Mutating a minibinder against a CdiI immunity protein

The target is a CdiI immunity protein domain-containing protein from Alphaproteobacteria: MKLYRDEHNDPRAEAEGDLAILAAYLESDVQEDKEAAIELLQFLERKHGERIGNAYSITFDDKYVSIEPLHDAEGVQKIGRNIFFQAVEAWIVFISD

The starting design is a 92-residue minibinder: SLSYEEAFEEVKKIMKELAKKNTEELQEFARELLRKSKTDPVYKGLLVHNPQILPVRNRYRRLIEAGKIEEAEKVLDEFVEKVAEEVVKLQQ

The target's site combines acidic residues, including Asp10, Asp29, Glu32 and Glu39, with a loop bearing Gln31 and a stretch running from Arg51 to Ala55. Initially, binder helix 2 lies along that stretch, while helix 3 reaches from there to the target's Gln31, His8 and Asp10.

All structures and binding outcomes here are computed, and none comes from an assay. Each design is made from, and compared with, the best so far, called the incumbent.

Problem. Is L26I, in helix 2, favourable or unfavourable for binding?

Solution. Strongly unfavourable, by prediction. Binder Leu26 has no lasting contact with the target, yet isoleucine leaves the complex without a reliable pose. The contacts do not explain this; branching near the backbone may suit the helix poorly.

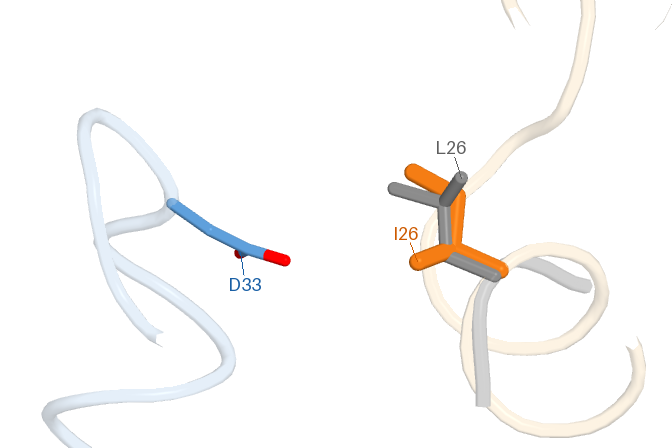
L26I is overlaid on the incumbent's pose near target Asp33, with the old side chain gray, the new one orange and the target blue. The close-ups each come from a single predicted structure, whose polar contacts are dashed; the text counts only contacts that most of the models share.

Problem. What is the expected binding outcome of Q52L, in helix 3?

Solution. Probably improved binding, and this design becomes the incumbent. Neither glutamine nor leucine steadily touches the target here, so any benefit seems indirect, perhaps from leucine stabilising the helix.

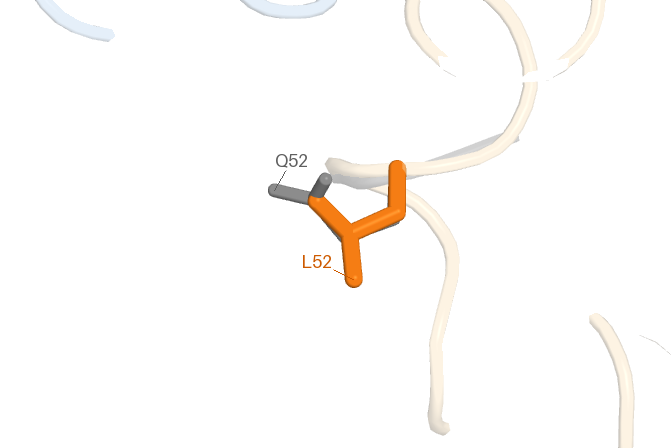
Q52L is shown with no target residue close enough to draw.

Problem. In what direction, if any, would V48I in helix 3 move binding?

Solution. Sharply downward in the model. The mutation adds only a methylene group, and neither side chain keeps contact with the target, so the loss goes unexplained.

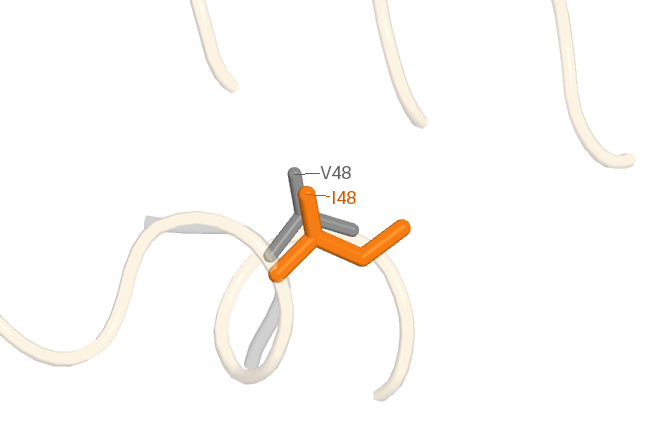
V48I is shown with no target residue in drawing range.

Problem. For the R59N variant, in helix 3, what is the direction of any change in binding?

Solution. Downward: predicted binding deteriorates greatly. Binder Arg59 rests against target His8 and forms a salt bridge with target Asp10. Short, neutral asparagine cannot supply that bridge, and no dependable pose emerges.

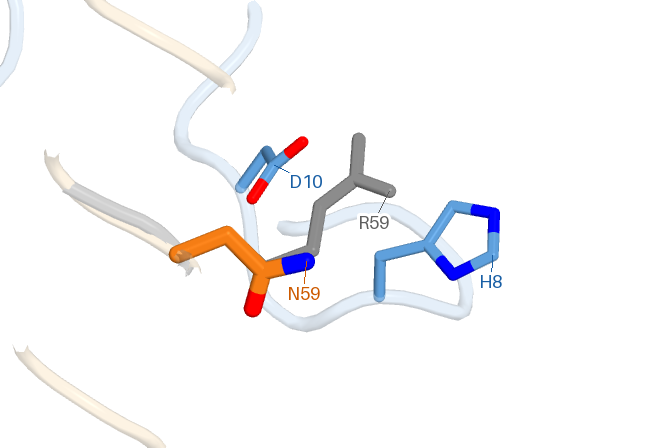
R59N is overlaid on the incumbent's pose beside target His8 and Asp10.

Problem. Could you say whether, after L54H in helix 3, the binder attaches better than before?

Solution. No, it is predicted to attach much less well. Binder Leu54 lies against target Asp29 and Gln31, whereas the histidine design cannot be placed with confidence. A rigid, polar ring presumably fits this space badly.

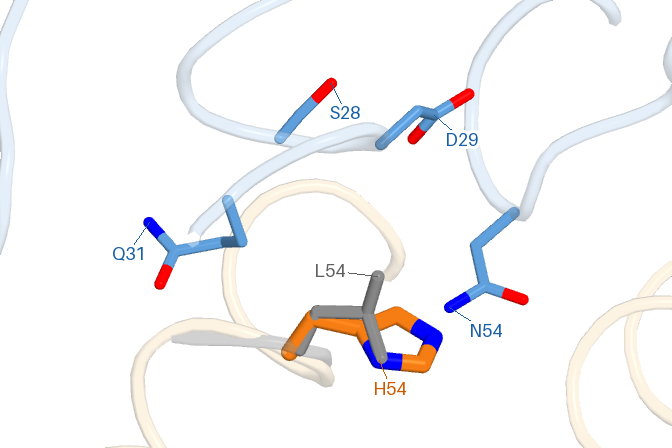
L54H is overlaid on the incumbent's pose among target Ser28, Asp29, Gln31 and Asn54.

Problem. Might the Q27F variant, in helix 2, be expected to bind more poorly?

Solution. Yes, much poorer binding is expected. Binder Gln27 leans on target Arg51 and hydrogen-bonds to it and to the backbone of target Ile52. Phenylalanine's side chain can make neither bond, which may be why the pose becomes uncertain.

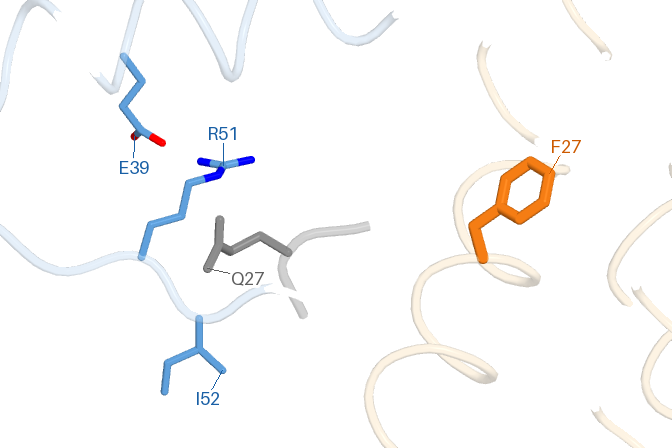
Q27F is overlaid on the incumbent's pose near target Glu39, Arg51 and Ile52.

Problem. Is I53F, in helix 3, favourable or unfavourable for binding?

Solution. Very unfavourable, as computed. Binder Ile53 only grazes target Asn54, and phenylalanine yields no trustworthy pose. A light contact may not mean there is room for a ring.

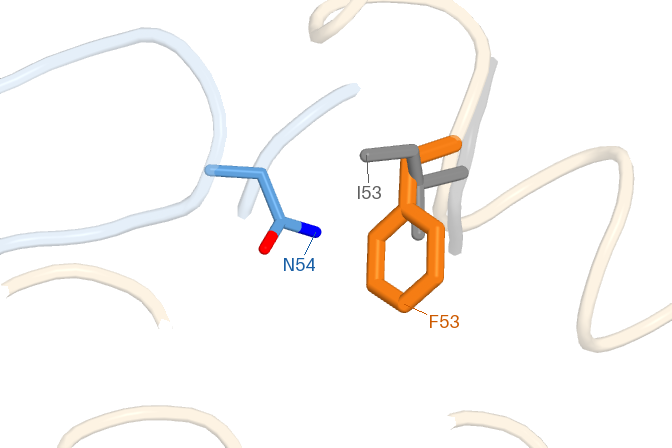
I53F is shown beside target Asn54.

Problem. What is the expected binding outcome of R59K?

Solution. Probably greatly diminished binding, with no settled pose. Lysine keeps the positive charge, so charge alone seems insufficient. Taken with R59N, this suggests that target His8 and Asp10 call for arginine's reach and flat guanidinium group.

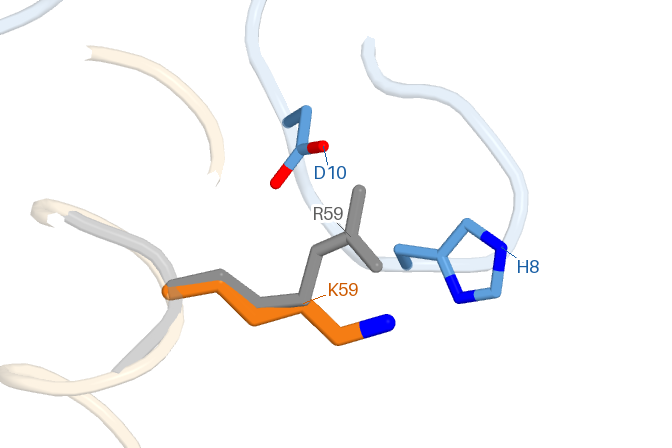
R59K is overlaid on the incumbent's pose beside target His8 and Asp10.

Problem. In what direction, if any, would L26Y move binding?

Solution. Steeply downward, by prediction. Unlike leucine, tyrosine reaches target Ala55, but the binder shifts and its Thr23 loses a hydrogen bond to target Asp33. Both replacements tried here suggest that leucine's shape helps seat helix 2.

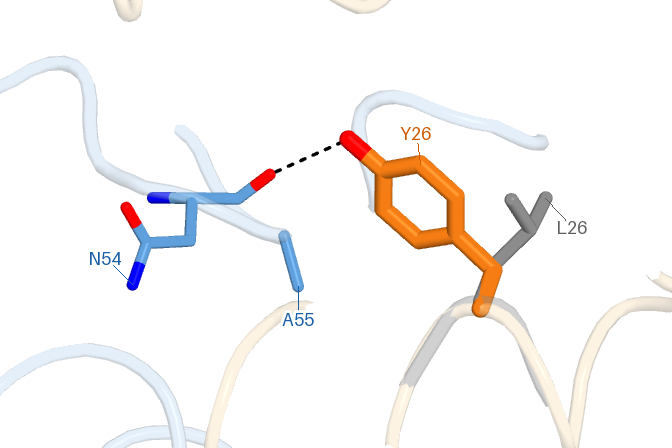
L26Y is shown near target Asn54 and Ala55, with the earlier binder overlaid on the new pose.

Problem. For the A30Q variant, in helix 2, what is the direction of any change in binding?

Solution. Downward: modelled binding deteriorates severely. Binder Ala30 nestles against target Gly53 and Asn54, while glutamine gives no reliable pose. Glycine lets a helix approach closely, probably leaving space for only a small side chain.

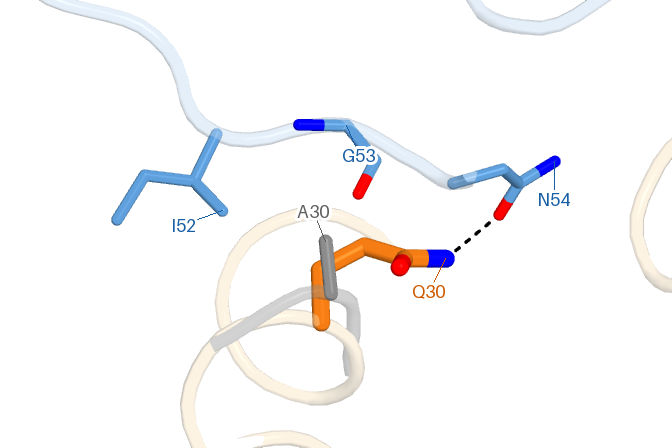
A30Q is shown facing target Ile52, Gly53 and Asn54.

Problem. Could you say whether, after F29I in helix 2, the binder attaches better?

Solution. No, it is expected to attach far less well. Binder Phe29 brushes target Asn54, and isoleucine holds no contact. Binder Asn50 gains a backbone hydrogen bond to that asparagine, but binder Ala30 and Leu33 both come away from it. The ring may therefore help position its neighbours.

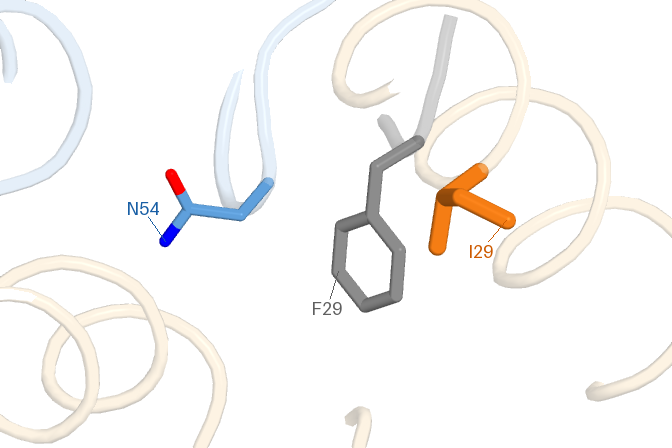
F29I is shown near target Asn54.

Problem. Might the variant combining E24K in helix 2 with P51A in helix 3 be expected to bind more poorly?

Solution. No; it is predicted to bind much better, and both mutations enter the incumbent. Binder position 24 still has no steady contact, and Ala51 skims target Ser28 and Ala55 as proline does. The gains lie elsewhere: binder Thr23 settles against target Ala36, and binder Gln27 hydrogen-bonds to target Glu39. Lysine may suit the acidic surface, and alanine may relax helix 3, but their contributions cannot be separated.

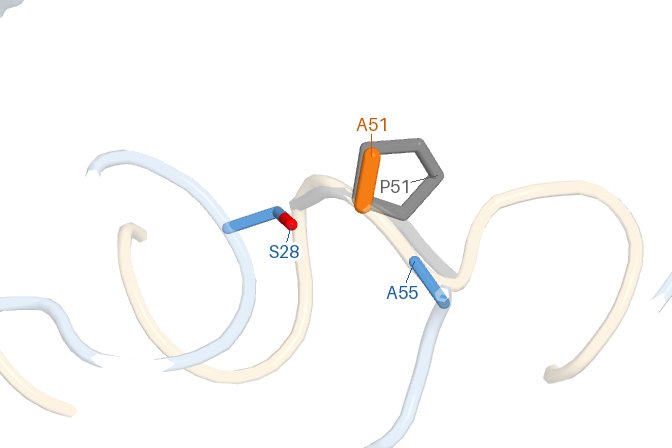
P51A is shown beside target Ser28 and Ala55.

Problem. Is N50G, in helix 3, favourable or unfavourable for binding?

Solution. Favourable in the model, giving a new incumbent. Binder Asn50 sits against target Asn54 and Ala55 and hydrogen-bonds to the former's backbone; glycine hardly reaches either. Binder Ala30 also loses touch with target Asn54. In exchange, binder Leu34 meets target Ile52 and binder Pro55 meets target Ser28. Removing the side chain may let both helices settle more comfortably.

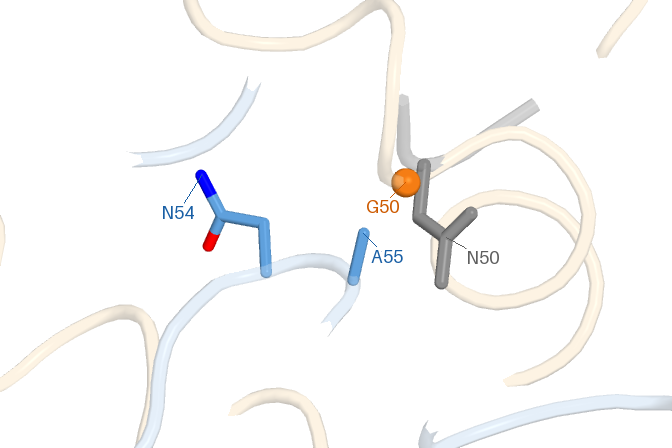
N50G is shown beside target Asn54 and Ala55.

Problem. What is the expected binding outcome of R62E, in helix 3?

Solution. Probably much diminished binding. Although close to the like charge of target Arg5, binder Arg62 forms salt bridges with target Asp10 and Glu32 and hydrogen-bonds to the target backbone at His8 and Asn9. Glutamate merely grazes Asn9 and is presumably repelled by the acids. Binder Thr23 also slips off target Glu35 and Ala36, and binder Leu54 off target Gln31.

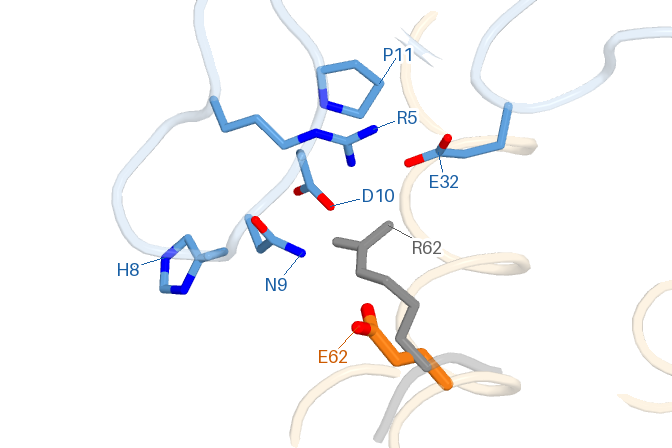
R62E is shown among target Arg5, His8, Asn9, Asp10 and Glu32.

Problem. In what direction, if any, would N58E in helix 3 move binding?

Solution. No direction; predicted binding stays about level, and the incumbent stands. Binder Asn58 hydrogen-bonds to target Gln31, whereas glutamate lies against target Gln31 and Glu32, and binder Pro55 leaves target Ser28. These changes appear to cancel.

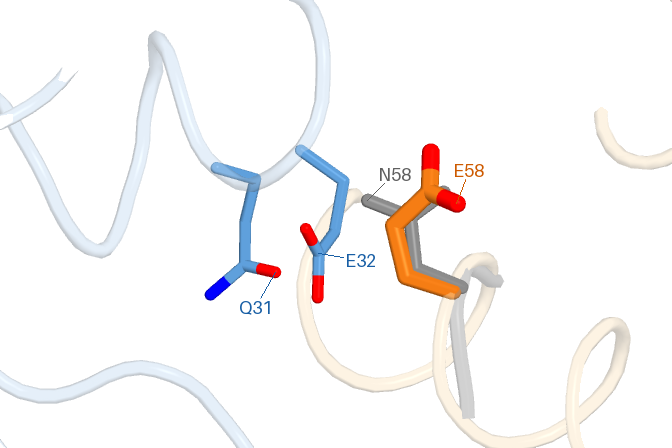
N58E is shown beside target Gln31 and Glu32.

Problem. For the P55Y variant, in helix 3, what is the direction of any change in binding?

Solution. Downward: computed binding deteriorates greatly. Binder Pro55 fits against target Ser28 and Gln31. Tyrosine touches target Asp10, Arg12, Glu27 and Gln31, hydrogen-bonding to Arg12 and Glu27, and binder Gln27 gains contact with target Arg51. However, binder Arg62 loses its bond to the backbone of target Asn9, and binder Thr23 parts from target Ala36. The bulky ring may disturb a fit worth more than its new contacts.

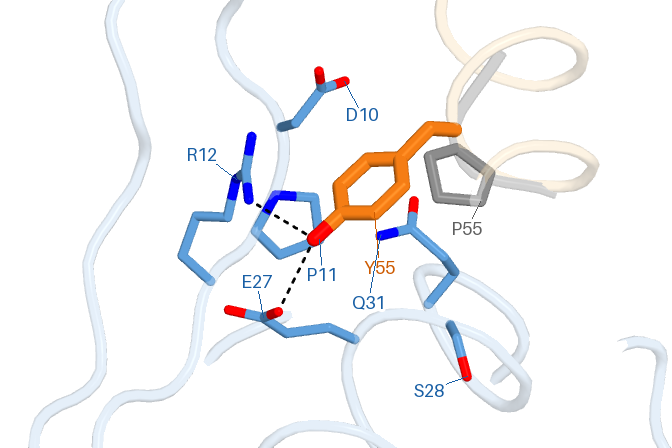
P55Y is shown among target Asp10, Arg12, Glu27, Ser28 and Gln31.

Problem. Could you say whether, after L34F in helix 2, the binder attaches better?

Solution. No, about as before by prediction, so leucine stays. Either side chain covers target Ile52 and Leu70, a hydrophobic patch that seems to accept both shapes. Binder Leu47 gains contact with target Leu70, while binder Arg31 and Pro55 lose target Ile52 and Ser28, respectively.

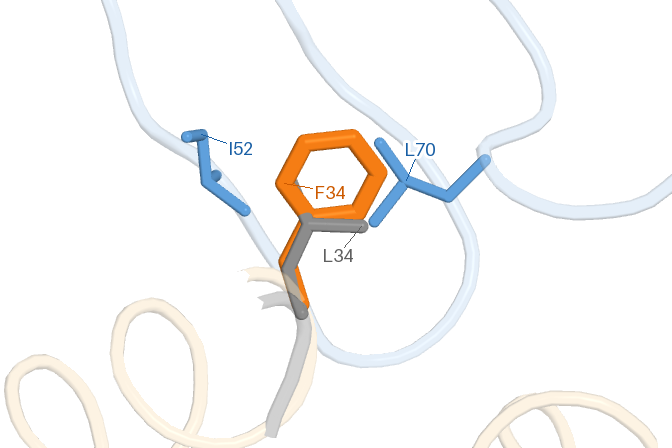
L34F is shown against target Ile52 and Leu70.

Problem. Might the variant combining Y4F in helix 1 with V48I be expected to bind more poorly?

Solution. No; modelled binding is similar, and neither mutation is kept. Binder position 4 makes no steady contact either way, and both valine and isoleucine at 48 touch target His71. Binder Leu47 picks up target Leu70 as binder Pro55 loses target Ser28. The contrast with V48I alone could reflect the changed incumbent or the accompanying Y4F.

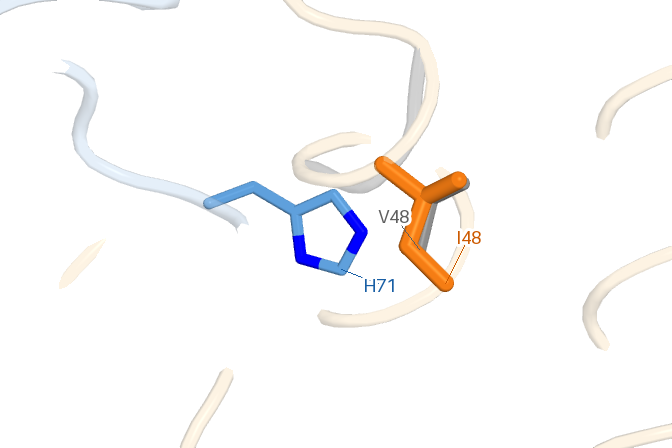
V48I is shown beside target His71.

Problem. Is L47N together with P55T, both in helix 3, favourable or unfavourable for binding?

Solution. Strongly unfavourable, by prediction. Binder Leu47 rests on target His71, but asparagine only brushes target Asn54, and binder Val48 loses the histidine too. Binder Thr55 trades proline's fit against target Ser28 and Gln31 for contact with target Asp10 and a hydrogen bond to Gln31. Binder Arg59 ends up near the like charge of target Arg12. Either mutation, or both, could be responsible.

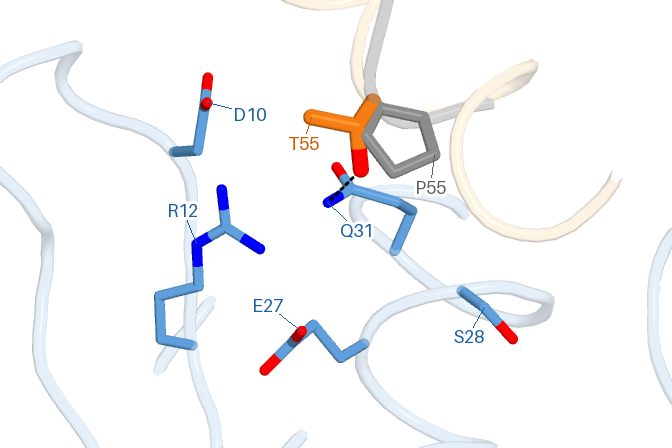
P55T is shown among target Asp10, Arg12, Glu27, Ser28 and Gln31.

The best design overall carries E24K, N50G, P51A and Q52L. Its interface is modelled with confidence, and it is predicted to bind much better than the starting design.

Its sequence is: SLSYEEAFEEVKKIMKELAKKNTKELQEFARELLRKSKTDPVYKGLLVHGALILPVRNRYRRLIEAGKIEEAEKVLDEFVEKVAEEVVKLQQ

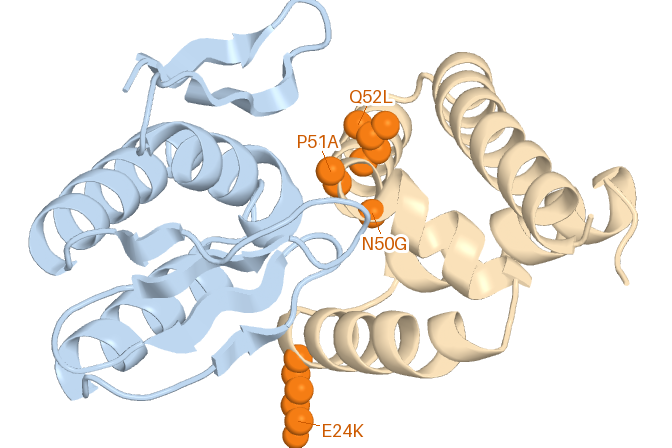
The final complex shows the target in pale blue and the binder in pale orange, with side chains that differ from the start as orange spheres.

What, then, does this target want? On binder helix 3, the predictions favour arginine at 59, facing target His8 and Asp10, and at 62, bridging target Asp10 and Glu32. They favour binder Leu54 and Pro55 against target Gln31, with asparagine or glutamate at 58, and probably aliphatic side chains at 47 and 48 against target His71.

On helix 2, they favour binder Thr23 and Gln27 as hydrogen-bonding partners for target Asp33 and Glu39, a small residue at 30 over target Gly53, and leucine or phenylalanine at 34 over target Ile52 and Leu70. Binder Leu26, Phe29 and Ile53 seem worth keeping despite limited contact.

The predictions disfavour replacing either arginine, even with lysine at 59, and adding bulk at binder positions 26, 27, 30 or 53 to 55. They favour glycine at 50, leucine at 52, and the Lys24 and Ala51 pair, binder residues that scarcely touch the target but may help the others sit well.